# Side-chain requirements of a minibinder against a Streptosporangiales PH domain-containing protein

The binder covers a surface made of helices and an adjoining set of strands on a PH domain-containing protein from Streptosporangiales. Aromatic and aliphatic side chains line most of this surface, with charged residues and loops at its edges. The target sequence may represent a single domain of the protein.

Target sequence: MDTPGEERWLSALRDRAAGLAFPEWQPRDDDWTSLHTSFDEEGAPLTEVAVYRGHERIHFRRYTGEDLTAFWIRLVNQISE

The starting design is an 84-residue minibinder that meets the target with its second and third helices.

Starting sequence: SREENERIVRETEAKLEELEKFFEKARKGTKKDLQDAYIEIHKYIAKLLFIEDNTSSEALKEFLKEYIAKFMALIIMTIALLNQ

Modelled complex:
């Protein structure tokens, strides 16, 4: 709810998103993930998921339009297991 | 604790009602209103996922899974409106 606690909550979503986006990814200790949510010039939502190894981006995916809807549907299916 | 779990349930129920009202207002409002709704819904889904991951209460897990699905239905509808 409050701003200080939101980073912990967002990390849970970030971890799930990376797992969904990159099922082939073999994590190493120095890997980290990012999740960025924004809106384009038309105001439509987009989400970018990435995996970094050190400073190198080794995986990247952008979800827009129908791909973003499918991302949320896949996330819902995952919690229904 | 049981007391904490009951508080989480009450807060989650209240938040769903709040976000449903916010969404209905945003549906009739500006694109900015829908963007604000999108951000709020995905933040709360993240919160519920975190709680579900960290609780040992099976009753709370079942409640959270049900409500996460409800919030996800809202965010899917919000995405559809923003993509029009």
């Amino acid at each position: 709810m409050d701003t200080p606690g939101e980073e912990r909550w967002l990390s849970a979503l970030r971890d799930r998103a990376a797992g969904l986006a990159f099922p082939e990814w073999q994590p190493r200790d120095d890997d980290w993930t990012s999740l960025h949510t924004s809106f384009d010039e038309e105001g439509a939502p987009l989400t970018e998921v990435a995996v970094y190894r050190g400073h190198e981006r080794i995986h990247f995916r952008r979800y827009t339009g129908e791909d973003l809807t499918a991302f949320w549907i896949r996330l819902v299916n995952q919690i229904s297991e | 604790s049981r007391e904490e779990n009951e508080r989480i349930v009450r807060e989650t129920e209240a938040k769903l009602e709040e976000l449903e009202k916010f969404f209905e207002k945003a549906r009739k409002g500006t694109k900015k209103d829908l963007q604000d709704a999108y951000i709020e819904i995905h933040k709360y889904i993240a919160k519920l996922l975190f709680i579900e991951d960290n609780t040992s209460s099976e009753a709370l897990k079942e409640f959270l899974k049900e409500y996460i699905a409800k919030f996800m239905a809202l965010i899917i509808m919000t995405i559809a409106l923003l993509n029009q």

All structures and outcomes described here are computed predictions that have not been checked by measurement. Each variant is built on the current lead, initially the starting design, and compared with it. Mutations are always in the binder and are carried forward only where stated.

## Helix 2 along the target's strands and helices

Q35N shortens binder Gln35, which rests against target Phe39 and hydrogen-bonds to the backbone of target Gly43. The variant is predicted to bind far less strongly than the current lead. No reliable bound arrangement emerges, so its contacts are unknown. Asparagine keeps the amide but may lack the reach this position needs.

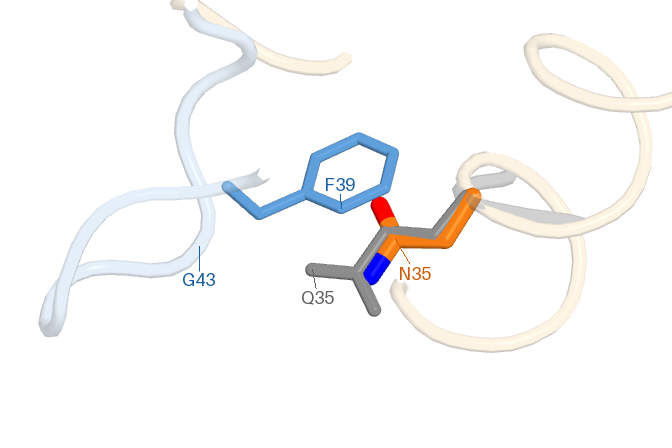
Q35N beside target Phe39 and Gly43, with the old side chain in gray, the new one in orange and target residues in blue. The close-ups each come from a single predicted structure, whose polar contacts are dashed; a bond that most other predictions lack is treated as absent in the text.

F50Y adds a hydroxyl to binder Phe50, which lies against Arg8 and Trp9 on a target helix. The predicted effect on binding is neutral. Tyrosine touches the same residues, suggesting that the ring supplies the contact and the hydroxyl adds little.

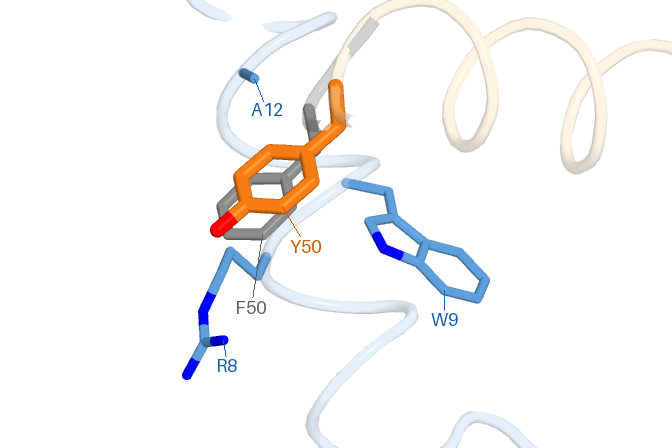
F50Y with target Arg8, Trp9 and Ala12.

Q35Y puts an aromatic ring in place of the binder glutamine that meets target Phe39 and Gly43. In the model, the change seems to hurt badly. The binder can no longer be placed with confidence, perhaps because a bulky, rigid ring fits poorly beside the target's strand.

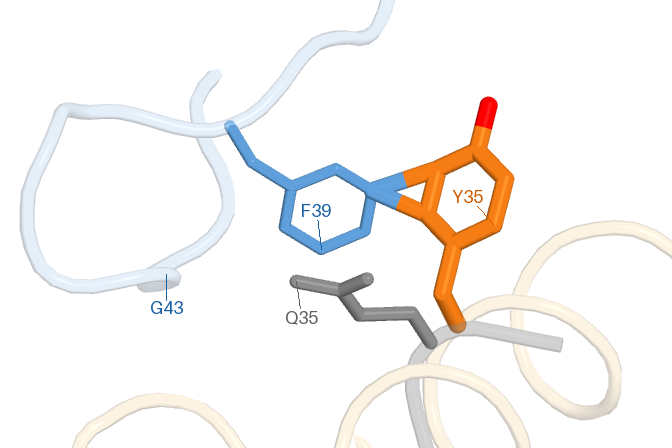
Q35Y with target Phe39 and Gly43.

Y38W enlarges binder Tyr38, which sits against the target's strand residues Thr37, Phe39 and Pro45. Predicted binding is severely impaired. Tryptophan keeps these neighbors and adds target Leu46 and Leu68, while binder Asn83 reaches target Pro45. However, binder Ile45, Glu52 and Ile79 lose contact with target Trp72, Arg16 and Pro45, respectively. The larger ring may gain local contact by shifting the rest of the binder.

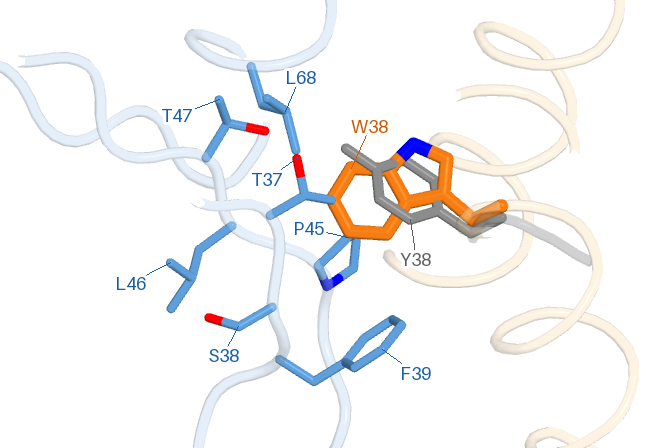
Y38W with target Thr37, Phe39, Pro45, Leu46 and Leu68.

Y38W+L82I combines the same substitution with a change at binder Leu82, a helix 3 residue touching target Pro45. The modelled interface is plausibly much less stable. Ile82 still meets Pro45, and Trp38 touches target Phe39, Pro45 and Leu68 but not Thr37. Binder Ile45 and Glu52 again lose their partners. Since Y38W alone has a large predicted cost, the tryptophan is the likelier cause.

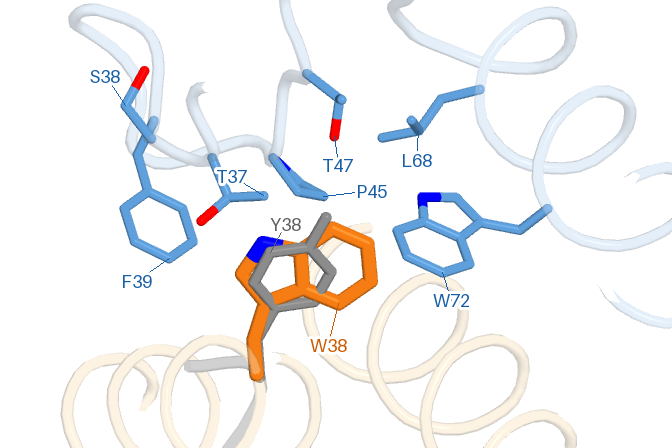
Y38W in the Y38W+L82I variant, with target Thr37, Phe39, Pro45 and Leu68.

Y38I replaces the binder ring that spans target Thr37, Phe39 and Pro45 with a smaller, branched side chain. This variant is expected to bind far more weakly than the current lead. Isoleucine retains only Pro45. Binder Asn83 gains contact with target Pro45 and Gly65, but binder Ile45, Glu52 and Ile68 lose their target contacts. Hydrophobicity alone apparently cannot substitute for the shape of tyrosine.

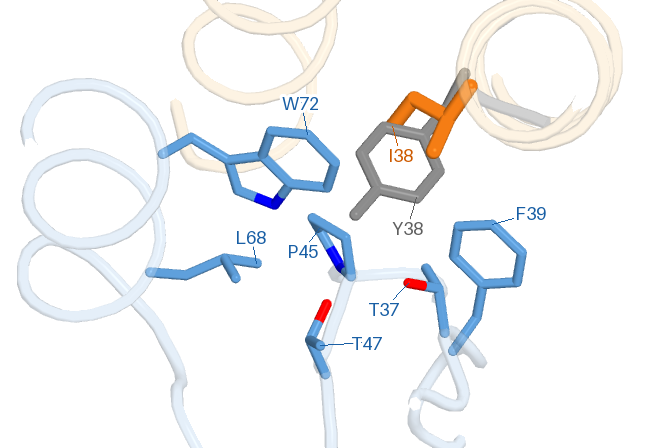
Y38I with target Thr37, Phe39 and Pro45.

Q35L+I45E removes the binder amide beside target Phe39 and Gly43 and places a charge at binder Ile45, which touches target Trp72. The computed effect is strongly unfavorable for binding, and no dependable complex results. Leucine may suit position 35 poorly, or glutamate may be costly to bury beside tryptophan, but the variant does not separate these possibilities.

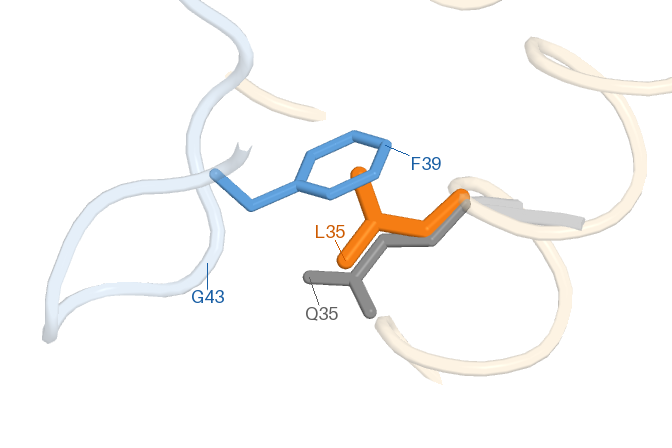
Q35L in the Q35L+I45E variant, laid onto the earlier design's pose, with target Phe39 and Gly43.

D53K reverses the charge of binder Asp53, which forms a salt bridge with target Arg16. The change seems to do essentially nothing to predicted binding. Lysine only grazes Arg16, so the bridge appears dispensable, as ion pairs often are when water competes for both partners.

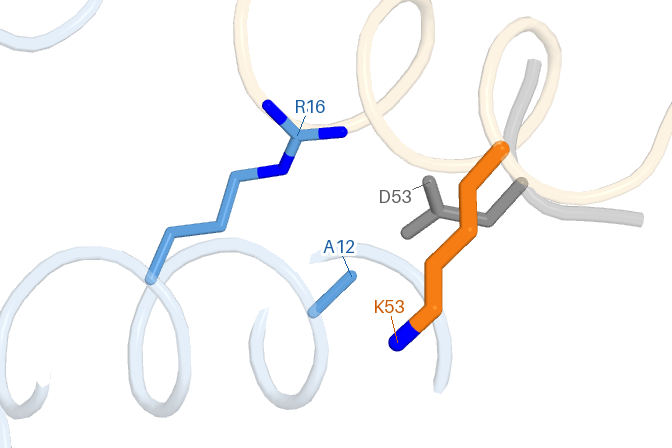
D53K with target Ala12 and Arg16.

Q35K introduces lysine where binder Gln35 contacts target Phe39 and the Gly43 backbone. Predicted binding is preserved. Lysine lies against both residues without making the hydrogen bond. Taken with the other substitutions here, this suggests that a long, slender, flexible side chain matters more than the bond itself.

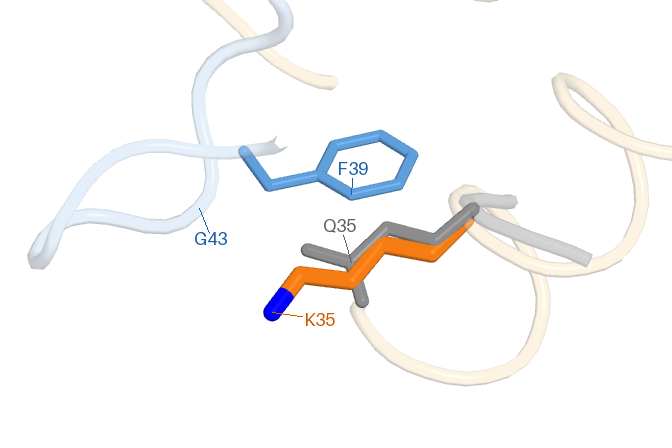
Q35K with target Phe39 and Gly43.

## The hydrophobic middle of the interface

I75Y places an aromatic ring on helix 3, where binder Ile75 touches target Trp72. The predicted interface is plausibly less stable. Tyrosine still meets Trp72, but binder Ile45 loses that contact, and binder Leu49 and Glu52 part from target Arg16. New contacts from binder Tyr38 to the target Leu46 backbone and from binder Asn83 to target Pro45 do not compensate. The ring probably crowds the space around Trp72.

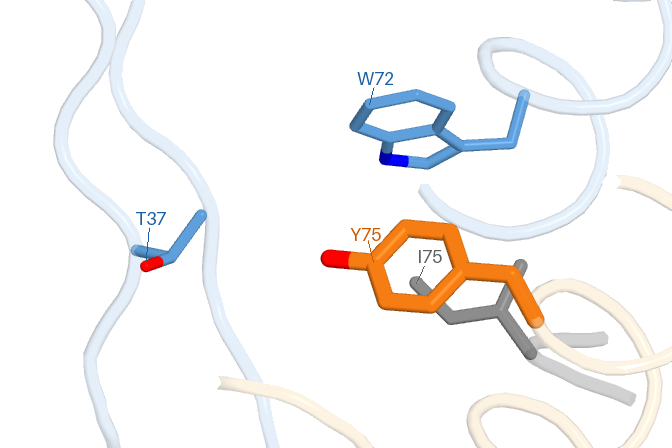
I75Y with target Thr37 and Trp72.

L49Q puts a polar residue in place of binder Leu49, which contacts target Arg16 and Ile79. The variant is predicted to bind less strongly than the current lead. Glutamine keeps both neighbors and adds target Ala12, while the salt bridge from binder Glu52 to Arg16 disappears. A likely cost is the partial burial of an amide where leucine offers a nonpolar surface.

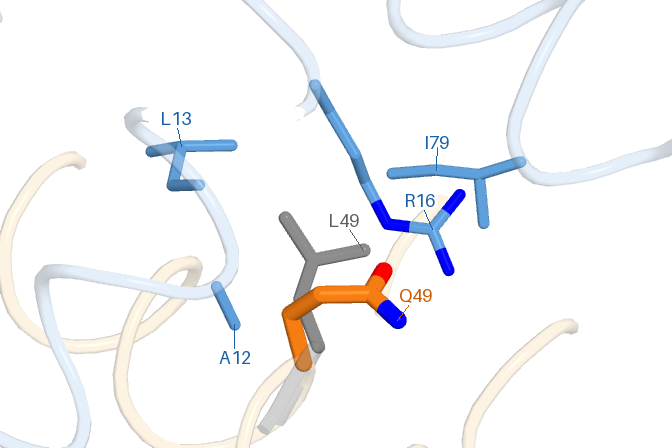
L49Q with target Ala12, Leu13, Arg16 and Ile79.

## The surface around target Pro45

Y38E substitutes a carboxylate for the binder ring lying against target Thr37, Phe39 and Pro45. The predicted effect is highly unfavorable, and the binder's position becomes uncertain. Glutamate both removes the ring and brings charge to a largely nonpolar patch, either of which could explain the result.

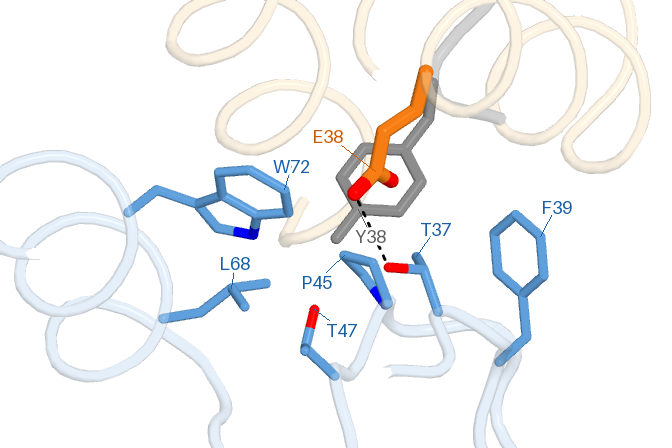
Y38E with target Thr37, Phe39, Pro45 and Trp72.

Y38E+I79H pairs that glutamate with histidine at binder Ile79, which touches target Pro45, Leu68 and Trp72. The combination seems to hurt predicted binding greatly. Again there is no trustworthy arrangement from which to read contacts. Histidine does not rescue Y38E, and its own effect cannot be judged.

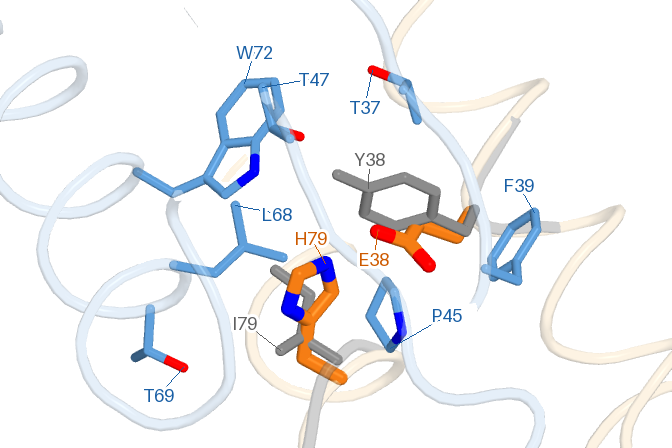
Y38E+I79H laid onto the earlier design's pose, with target Phe39, Pro45, Leu68 and Trp72.

L82Y enlarges binder Leu82, which meets target Pro45 near the end of helix 3. Modelled binding stays about the same. Tyrosine extends across target Gly43, Ala44 and Pro45 and hydrogen-bonds to the Gly43 backbone. Binder Tyr38 gains target Leu68, while binder Ile79 loses Pro45. These gains and losses may offset each other.

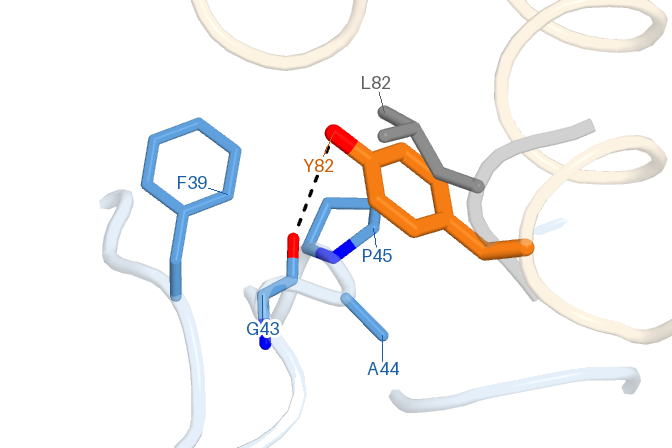
L82Y with target Phe39, Gly43, Ala44 and Pro45.

N83L replaces binder Asn83, which only brushes target Ala44, Pro45 and Gly65 from the end of helix 3. The computed interface is plausibly more stable, and this variant becomes the current lead. Leucine settles against Gly65 in a target loop. Because glycine leaves its backbone accessible, leucine may cover that surface without the cost of stripping water from an amide side chain. It also favors helix formation more than asparagine does.

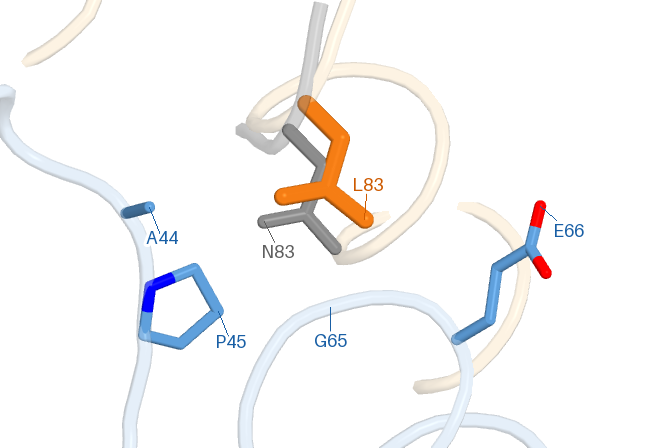
N83L with target Ala44, Pro45, Gly65 and Glu66.

## The target's helices and the binder scaffold

A46M lengthens binder Ala46, a helix 2 residue touching target Leu10 and Leu13 in the current lead. The variant is predicted to bind much less strongly. Methionine contacts target Trp9 and Leu13, and binder Ile68 gains target Val76. Meanwhile, binder Phe50 loses target Arg8, and binder Leu49 and Glu52 lose target Arg16. The longer side chain probably wedges closely spaced helices apart.

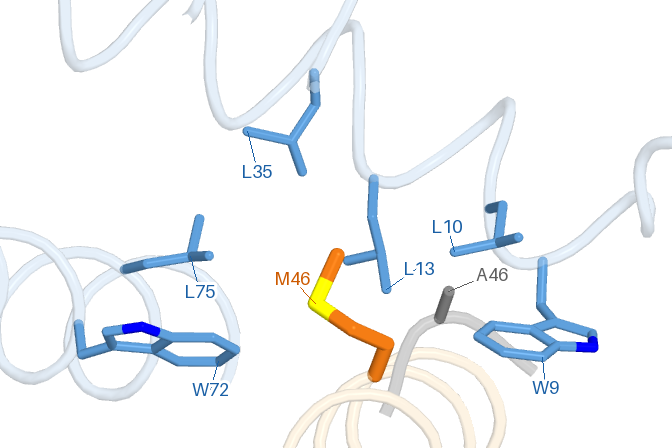
A46M with target Trp9, Leu10 and Leu13.

I75F puts phenylalanine in place of the binder isoleucine next to target Trp72. The expected effect on binding is strongly unfavorable. The ring still touches Trp72, but binder Ile45 no longer does, and binder His42 loses a hydrogen bond to target Thr37. Binder Tyr38 trades its hydrogen bond with Trp72 for bonds to target Thr47 and the Leu46 backbone, and binder Leu83 reaches target Pro45. Together with I75Y, this points to aromatic bulk as the likely problem.

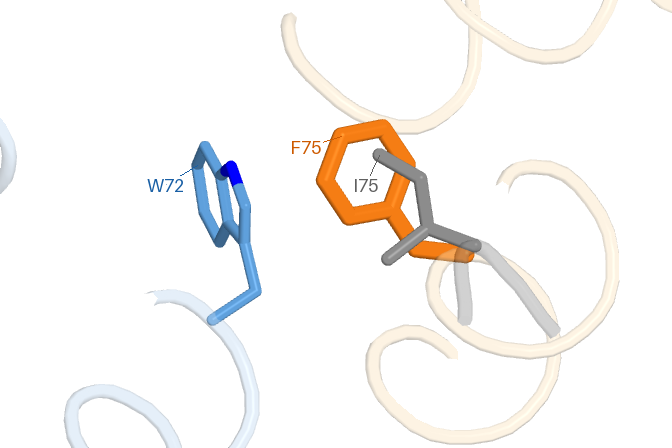
I75F with target Trp72.

F23Y adds a hydroxyl to binder Phe23, a helix 1 residue with no persistent target contact. Predicted binding is improved, and F23Y joins N83L in the current lead. Tyrosine likewise stays clear of the target, and the hydrogen bond between binder Tyr38 and target Trp72 is lost. The contacts do not explain the gain.

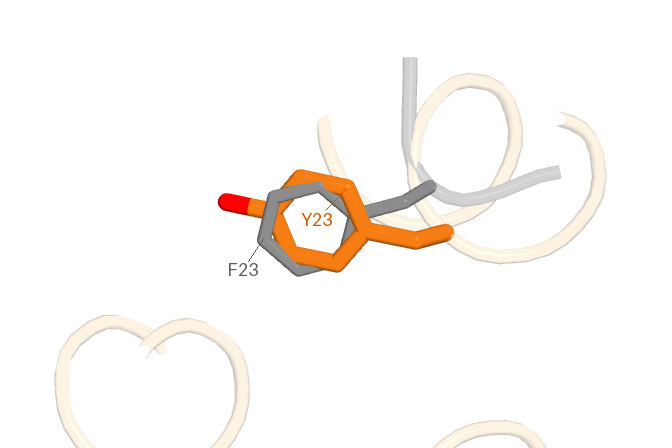
F23Y, with no target residue close enough to be drawn.

E52L+M72V replaces binder Glu52, which forms a salt bridge with target Arg16, and shortens binder Met72, which touches target Trp72, Leu75, Val76 and Ile79. The modelled interface is plausibly more stable, and both mutations are kept. Leu52 now meets target Ile79, while Val72 retains target Trp72 and Val76. Binder Ala46 and Leu49 gain target Trp9 and Leu75, respectively. Target Trp72 regains its hydrogen bond with binder Tyr38 but loses contact with binder Ile79. Closer nonpolar packing may account for the improvement, although neither mutation can be credited alone.

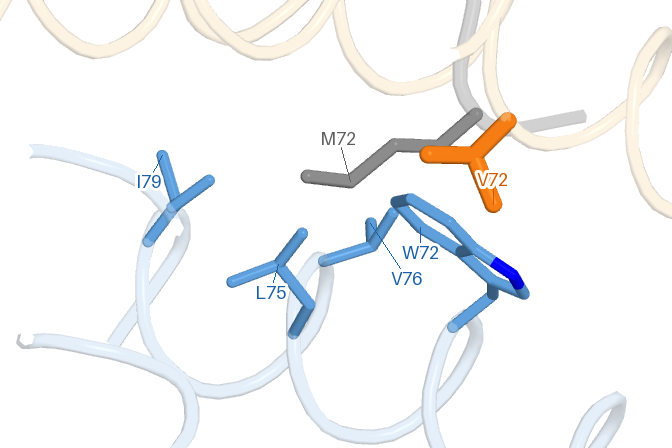
M72V in the E52L+M72V variant, with target Trp72, Leu75, Val76 and Ile79.

## The interface as a whole

The best design in the series carries F23Y+E52L+M72V+N83L. It is predicted to bind far better than the starting design, and its interface is modelled with confidence.

Final sequence: SREENERIVRETEAKLEELEKFYEKARKGTKKDLQDAYIEIHKYIAKLLFILDNTSSEALKEFLKEYIAKFVALIIMTIALLLQ

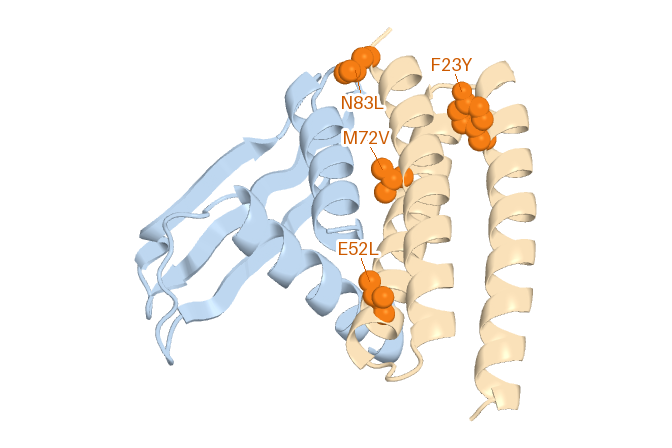
The final complex, with the target in pale blue, the binder in pale orange and side chains that differ from the start as orange spheres.

The predictions favor a binder that fits closely against target Phe39, Pro45 and Trp72 and the helix bearing Trp9 and Leu13. Binder positions 35, 38, 46, 49 and 75 appear to carry this fit. Position 38 favors tyrosine over tryptophan, isoleucine or glutamate, and position 35 favors a long, flexible glutamine or lysine. Position 46 does better with a small alanine, position 49 with a nonpolar leucine, and position 75 with isoleucine than with an aromatic ring.

Around these positions, the predictions favor leucine at binder position 83, leucine at 52 together with valine at 72, and tyrosine at 23 away from the interface. Binder positions 50 and 82 tolerate tyrosine, and the salt bridges to target Arg16 appear individually dispensable. The changes to avoid are added bulk where the two proteins already meet closely and polar or charged groups in nonpolar contacts, even when the new side chain touches more of the target.